Side-chain changes in a nanobody directed at the core-binding domain of XerC

The starting design is a 120-residue nanobody (VHH) that sits against a helical face of the core-binding domain of the tyrosine recombinase XerC from Halalkalibacterium halodurans. All structures and outcomes described here are computed, and none has been checked by experiment.

Target sequence: IQNDQWVSAFLLYLKMEKNHSPHTIVNYELDLRHFRDFMEQQSIPSFAAVSYAFVRHYLTVLYEQEYARSTVSRKLSTLRSFYQFLV

Starting design: QVQLVESGGGLVQAGGSLRLSCAASGSSLSNYVTGWYRQAPGKQRELVAAILISGITVYGDFVKGRFTISRGNAKNTVYLQMNSLSVEDTAVYYCAAVGPSPGSDPYYYWGQGTQVTVSS

The predicted pose of the binder on its target:
Amino acid sequence: IQNDQWVSAFLLYLKMEKNHSPHTIVNYELDLRHFRDFMEQQSIPSFAAVSYAFVRHYLTVLYEQEYARSTVSRKLSTLRSFYQFLV
Amino acid sequence: QVQLVESGGGLVQAGGSLRLSCAASGSSLSNYVTGWYRQAPGKQRELVAAILISGITVYGDFVKGRFTISRGNAKNTVYLQMNSLSVEDTAVYYCAAVGPSPGSDPYYYWGQGTQVTVSS
Repeated sequence: IQNDQWVSAFLLYLKMEKNHSPHTIVNYELDLRHFRDFMEQQSIPSFAAVSYAFVRHYLTVLYEQEYARSTVSRKLSTLRSFYQFLV
Repeated sequence: QVQLVESGGGLVQAGGSLRLSCAASGSSLSNYVTGWYRQAPGKQRELVAAILISGITVYGDFVKGRFTISRGNAKNTVYLQMNSLSVEDTAVYYCAAVGPSPGSDPYYYWGQGTQVTVSS
């Protein structure tokens, strides 16, 4: 399973279903890349293996690294949209 | 760190075409969202076009199919082909590379800019 193929399909979907600005699409990609890097650090090989508990762990780490609340909220919104797309 | 150097700007007649190039050094552009922004006098800098890390392209609404962004990974260079230029396209065009931030927000690397002037 290629995680990159899922990200590309999602981003193409957002582009085609547009009310999203180019800036929003850029931010979605960067947010998903950040989360994927975190998955790799935690030895989670696939978006399909991600649990709700893992996402809560990610958010806790973001708060510990002092990410702004608006940034954390945006990253969570990106993940929610992405996983809704994958269903 | 990535360093960006733009070229290809200049004076062109309305209806004409121009091709901008942005050569990168220090890091591969394949790891960044890369693109072009522009700023006309008295206006805010605005996104013209970007290539996502995934290879997907996005354009500002004002482009209306006239511009095409592309990336030559072997040359570590991003290009902007601009067709059907009008006076409203007159601006300084900046290359940008945007990566996952070591901090909380995306980090922008900017070139120095290249002037595009469209004469009537």

Residues are numbered sequentially along each chain, not by an antibody scheme. Most of the initial interface comes from CDR2, the second of the nanobody's binding loops. Binder L52, I53 and S54 gather around target E29, while binder I56 rests on target S8, L11 and L12. Elsewhere on the binder, V33 in CDR1 covers target V26 and L30, framework L47 meets target P22 and H23, and P106 in CDR3 touches target L30. Each candidate is made from, and compared with, the best design so far, called the template.

1. T57L changes a CDR2 threonine whose backbone forms a hydrogen bond with target K15. The candidate is predicted to bind more tightly and becomes the template. Leucine keeps the same bond, which needs no particular side chain, so the contacts do not explain the gain.

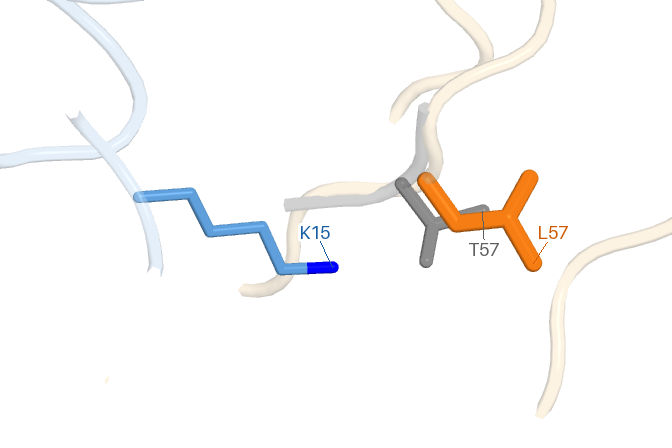
T57L beside target K15, with the old side chain in gray, the new one in orange and the target in blue. Only one of the repeated predictions is pictured each time, with dashes for its possible hydrogen bonds; the description keeps to bonds found in a majority of the models.

2. S54T+P106R changes a serine hydrogen-bonded to target E29 and a proline resting on target L30. Predicted binding is slightly tighter, and both changes are carried forward. Threonine retains a hydroxyl and the bonds to E29. Arginine keeps the L30 contact and adds hydrogen bonds to target N27 and a salt bridge to target D31, while binder S104 and D105 gain contacts with target Y67 and T71, respectively. Repulsion from nearby target R74 and K75 may limit the benefit, which cannot be assigned to either change alone.

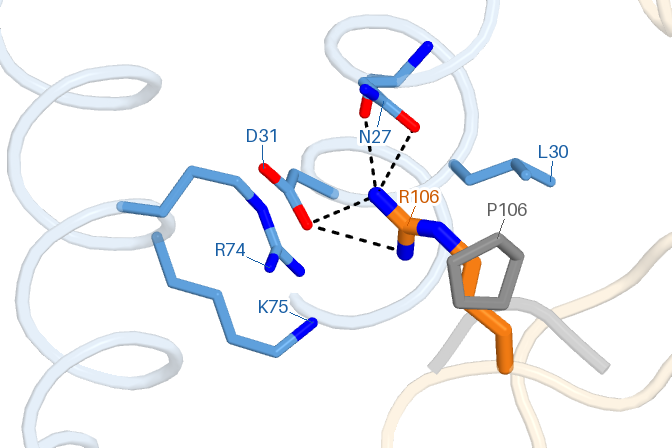
P106R with target N27, L30, D31, R74 and K75.

3. S30T+I53M alters a CDR1 serine with no lasting target contact and a CDR2 isoleucine lying against target E29 and R33. By the model, binding is about as likely as before, and the template stands. T30 also lacks a partner, while M53 keeps the old contacts and reaches target L30. Lost contacts elsewhere, including those with target I25 and V26, may offset that addition.

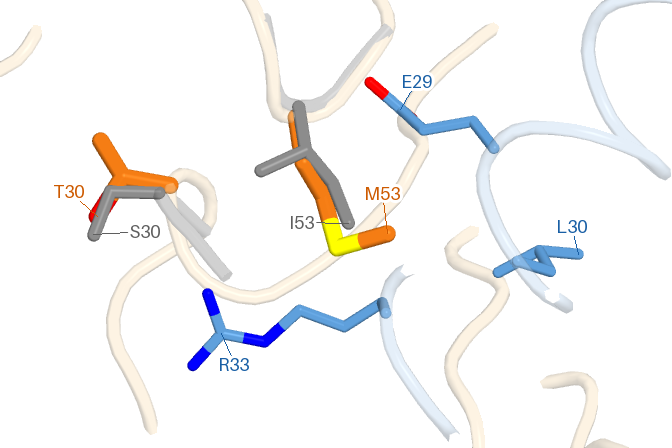
S30T+I53M with target E29, L30 and R33.

4. N31D places an acid at a CDR1 position that only grazes target R33. Predicted binding is essentially unchanged, so the change is left behind. The aspartate forms a salt bridge with R33, but binder R106 loses its own with target D31, suggesting an exchange of ion pairs with no net benefit.

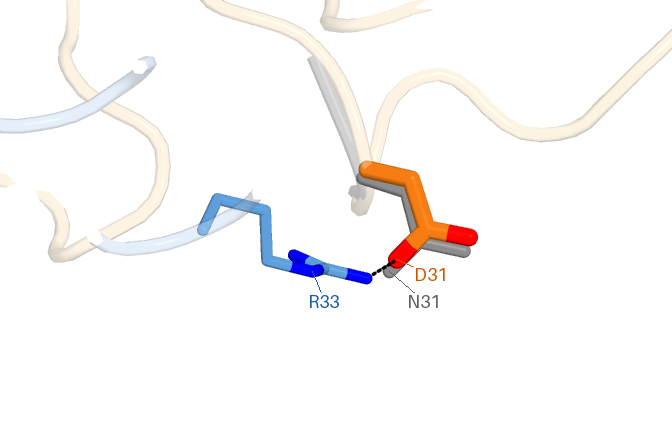
N31D next to target R33.

5. T54K replaces the CDR2 threonine that bonds to target E29 through both backbone and side chain. This candidate is predicted to bind more weakly and is set aside. Lysine keeps the backbone bond, lies along target V7 and L11 and forms a salt bridge with target D4. These additions apparently do not make up for losing the hydroxyl's bond to E29.

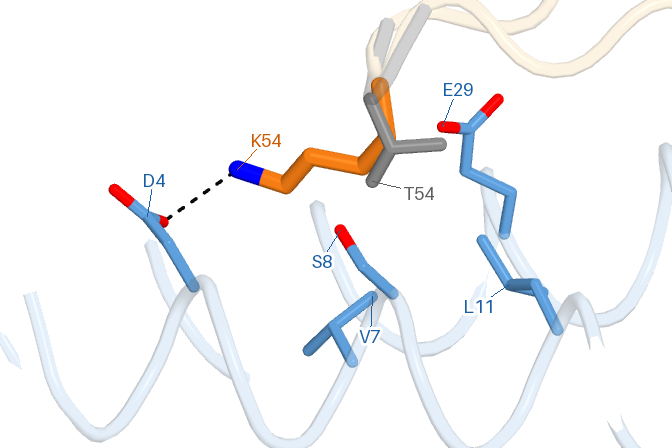
T54K among target D4, V7, S8, L11 and E29.

6. Y59L exchanges a CDR2 tyrosine that just brushes target P22. The model finds no real difference in binding, and the template keeps its tyrosine. Leucine makes equally little contact with P22, so the position is probably too peripheral for this swap to matter.

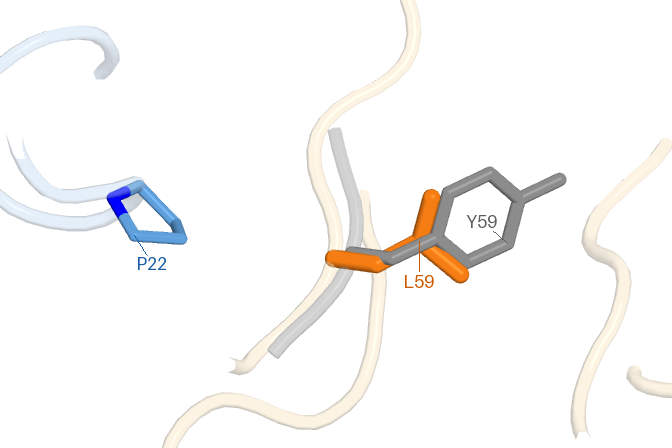
Y59L near target P22.

7. T54N puts an amide in place of the hydroxyl that bonds to target E29. By the model, the candidate is less likely to bind, and T54 stays. Asparagine bonds to target S8 and holds E29 only through its backbone. Together with the lysine result, this suggests that a short hydroxyl-bearing side chain is particularly well placed to meet the E29 carboxylate.

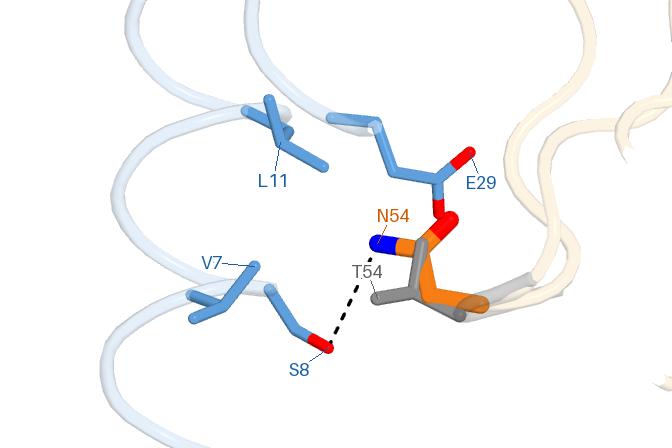
T54N with target V7, S8, L11 and E29.

8. V58I+R106L changes a CDR2 valine seated on target P22 and I25, and the CDR3 arginine that engages target N27, L30 and D31. Predicted binding is far weaker, and neither change is kept. Isoleucine adds contact with target K15, but leucine touches only L30, and binder D105 loses its salt bridge to target K75. The lost polar contacts are a plausible cause, although the extra bulk at binder position 58 may share the blame.

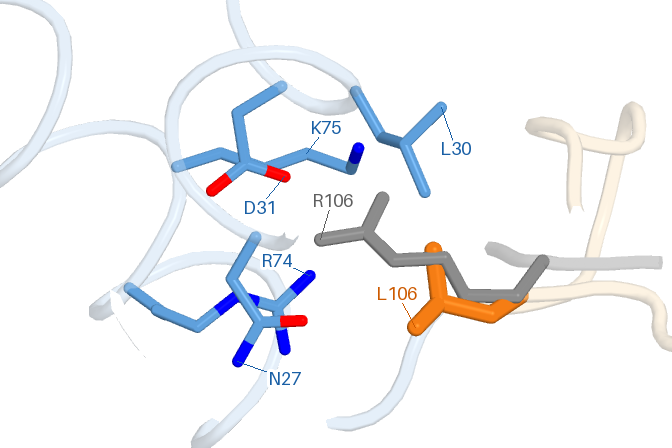
R106L with target N27, L30, D31, R74 and K75.

9. S104R replaces a CDR3 serine whose backbone bonds to target Y67. The resulting design is predicted to bind more tightly and takes over as the template. R104 keeps that bond and makes another backbone hydrogen bond, to target H34. Since it forms no salt bridge, the gain may come from how the loop sits.

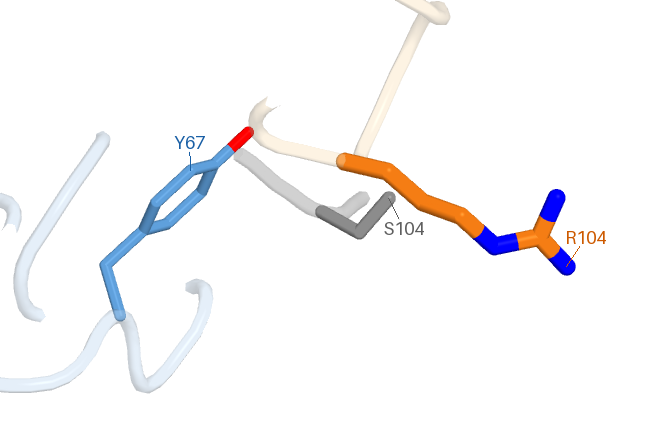
S104R beside target Y67.

10. R106H removes the arginine that bonds to target N27, rests on target L30 and pairs with target D31. The candidate is about as likely to bind, by the model, and the template is retained. Histidine stays on L30 and forms a hydrogen bond with target R74. That bond, and relief from repulsion by target R74 and K75, may compensate for the lost salt bridge.

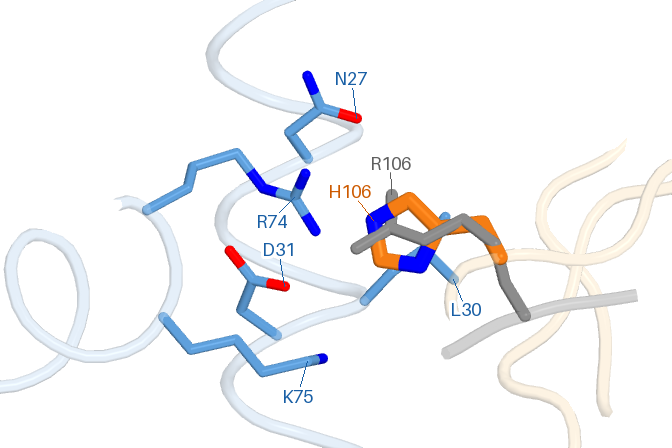
R106H among target N27, L30, D31, R74 and K75.

11. I53M, now on its own, changes the isoleucine lying against target E29 and R33. Binding is predicted to be slightly tighter, and methionine enters the template. It has the same partners as isoleucine, so the contacts leave the small gain unexplained. The neutral result of candidate 3 arose alongside S30T and on an earlier template, either of which could account for the difference.

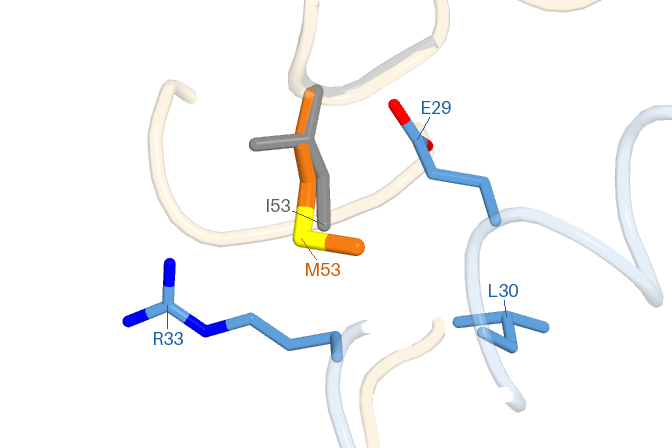
I53M with target E29, L30 and R33.

12. S30T+G103R alters the CDR1 serine that has no steady partner and a CDR3 glycine skimming target Q65 and Y67. The model makes this candidate slightly less likely to bind, and it is dropped. Neither new residue engages the target more than its predecessor. Losing glycine's flexibility could carry a small cost, but the changes are not separated here.

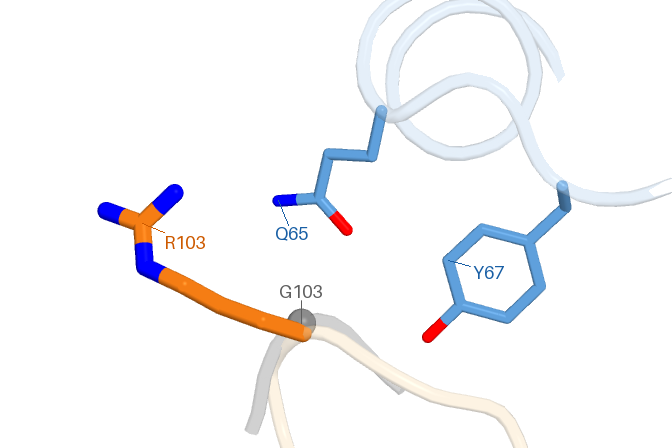
G103R near target Q65 and Y67.

13. L29V+G99L changes a CDR1 leucine without lasting target contact and a CDR3 glycine at the edge of target L30. The pair is predicted to weaken binding and is not adopted. Neither new side chain gains a partner, while binder V33 loses contact with target V26, and binder V98 with target L30. One or both changes may disturb the loops that position these valines.

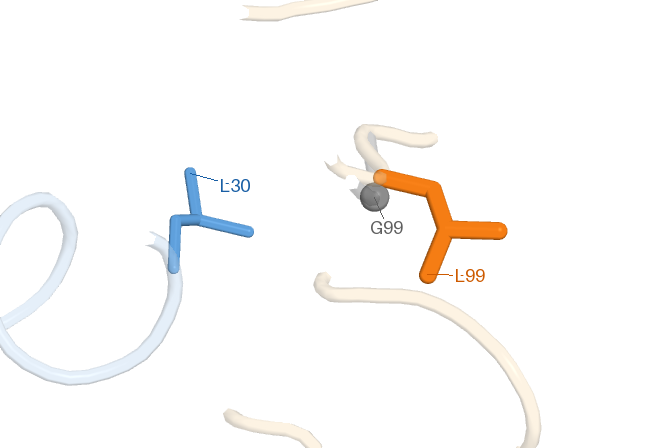
G99L next to target L30.

14. R106I substitutes a branched hydrocarbon for the arginine spanning target N27, L30 and D31. Weaker binding is predicted, so arginine remains. Isoleucine touches only L30, as leucine did in candidate 8, and binder V58 and V98 lose contacts as well. Covering L30 without reaching its polar neighbours appears insufficient at this position.

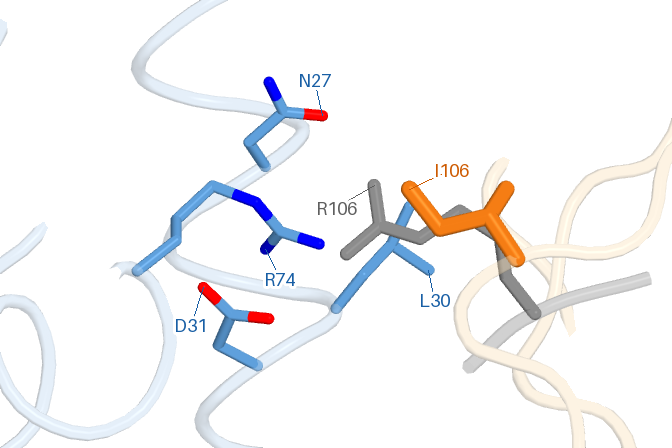
R106I with target N27, L30, D31 and R74.

15. P100N replaces a CDR3 proline that leans on target R33 and H34. By the model, the candidate is more likely to bind, and it becomes the template. Asparagine gives up R33 but keeps H34, settles against target L30 and hydrogen-bonds to that residue's backbone. Proline cannot donate a hydrogen bond, so this new polar anchor is a likely source of the gain.

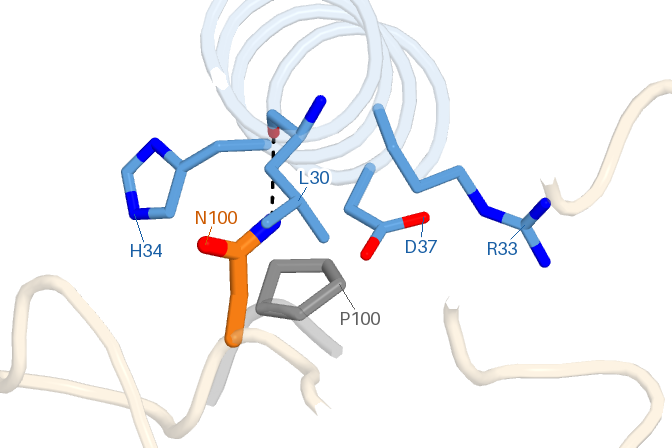
P100N among target L30, R33, H34 and D37.

16. R106Y brings an aromatic ring to the site where arginine meets target N27, L30 and D31. It is predicted to bind slightly more weakly and is not kept. Tyrosine contacts all of these and target R74, forming hydrogen bonds with D31, R74 and the N27 backbone. However, binder D105 loses its salt bridge to target K75 and binder N100 no longer rests on L30, so the ring may fit at its neighbours' expense.

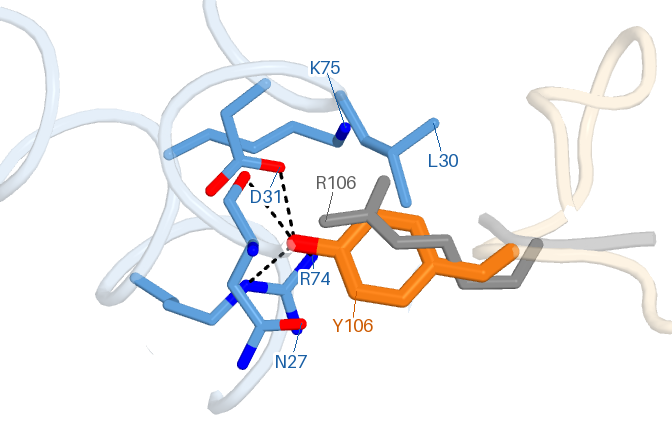
R106Y with target N27, L30, D31, R74 and K75.

17. D105W changes a CDR3 aspartate that touches target T71, forms salt bridges with target R74 and K75, and lies near the like-charged target D31. Predicted binding weakens, and the template keeps the aspartate. Tryptophan lies against T71, R74 and K75 but cannot form ion pairs. This basic patch seems to favor a complementary charge over a large nonpolar surface.

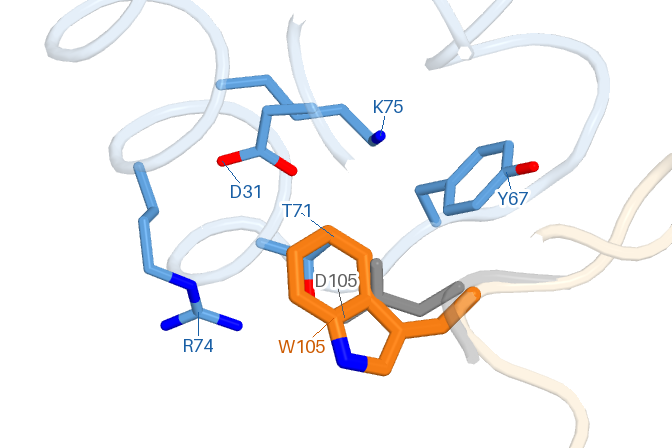
D105W among target D31, Y67, T71, R74 and K75.

18. R106M puts a flexible, uncharged chain in place of the arginine contacting target N27, L30 and D31. Modelled binding holds about level, leaving the template as it is. Methionine lies along both N27 and L30, without hydrogen bonds or a salt bridge. As with histidine, reaching beyond L30 while avoiding charge repulsion may balance the lost interactions.

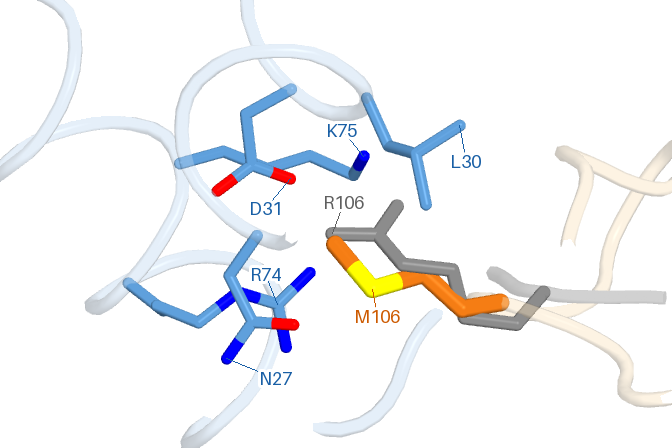
R106M with target N27, L30, D31, R74 and K75.

19. L52K introduces a positive charge where a CDR2 leucine lies against target E29. The candidate is far less likely to bind, by the model, and is discarded. The nanobody can no longer be placed reliably on the target, so its new contacts cannot be interpreted. Although lysine might seem a natural partner for glutamate, burying a charge in this closely fitted region may cost more than an ion pair could return.

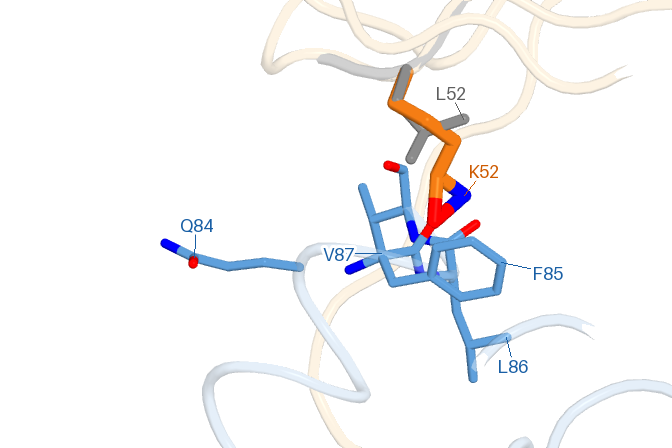
L52K, with the old binder laid onto the new pose and target Q84, F85, L86 and V87 drawn.

The best design overall is candidate 15, which carries I53M+S54T+T57L+P100N+S104R+P106R. It is predicted to bind far more tightly than the starting design, and its interface is modelled with confidence.

Final design: QVQLVESGGGLVQAGGSLRLSCAASGSSLSNYVTGWYRQAPGKQRELVAAILMTGILVYGDFVKGRFTISRGNAKNTVYLQMNSLSVEDTAVYYCAAVGNSPGRDRYYYWGQGTQVTVSS

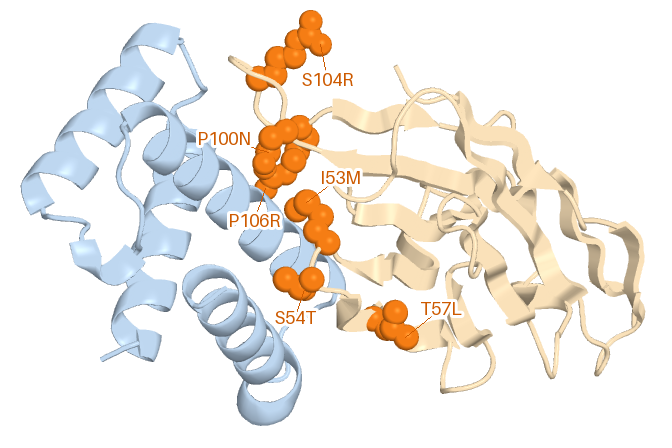
The whole final complex, with the target in pale blue, the binder in pale orange and the side chains that differ from the start as orange spheres.

The predictions favor a binder that holds target E29 with CDR2. That means a nonpolar leucine at binder position 52, methionine or isoleucine at 53, and a small hydroxyl-bearing residue such as threonine at 54. Leucine is preferred to threonine at 57, for reasons the contacts do not reveal. Around this centre, the hydrophobic binder residues V33, L47, I56, V58 and V98 cover target L11, L12, P22, I25, V26 and L30.

In CDR3, the predictions favor asparagine at 100 to bond with the backbone of target L30, arginine at 104, where the binder's backbone meets target Y67, and aspartate at 105 to pair with target R74 and K75. Binder position 106 appears to need a side chain that covers target L30 and also reaches target N27 or R74. Positive charge is optional there, since histidine and methionine do about as well as arginine, with tyrosine slightly behind.

The changes to avoid, by the model, are lysine at binder position 52, longer side chains lacking the hydroxyl at 54, aromatic bulk in place of the acid at 105, and branched hydrocarbons at 106. Changes at the margins of the interface bring no predicted benefit, and a new salt bridge or broader contact is not expected to help when it costs an existing polar anchor.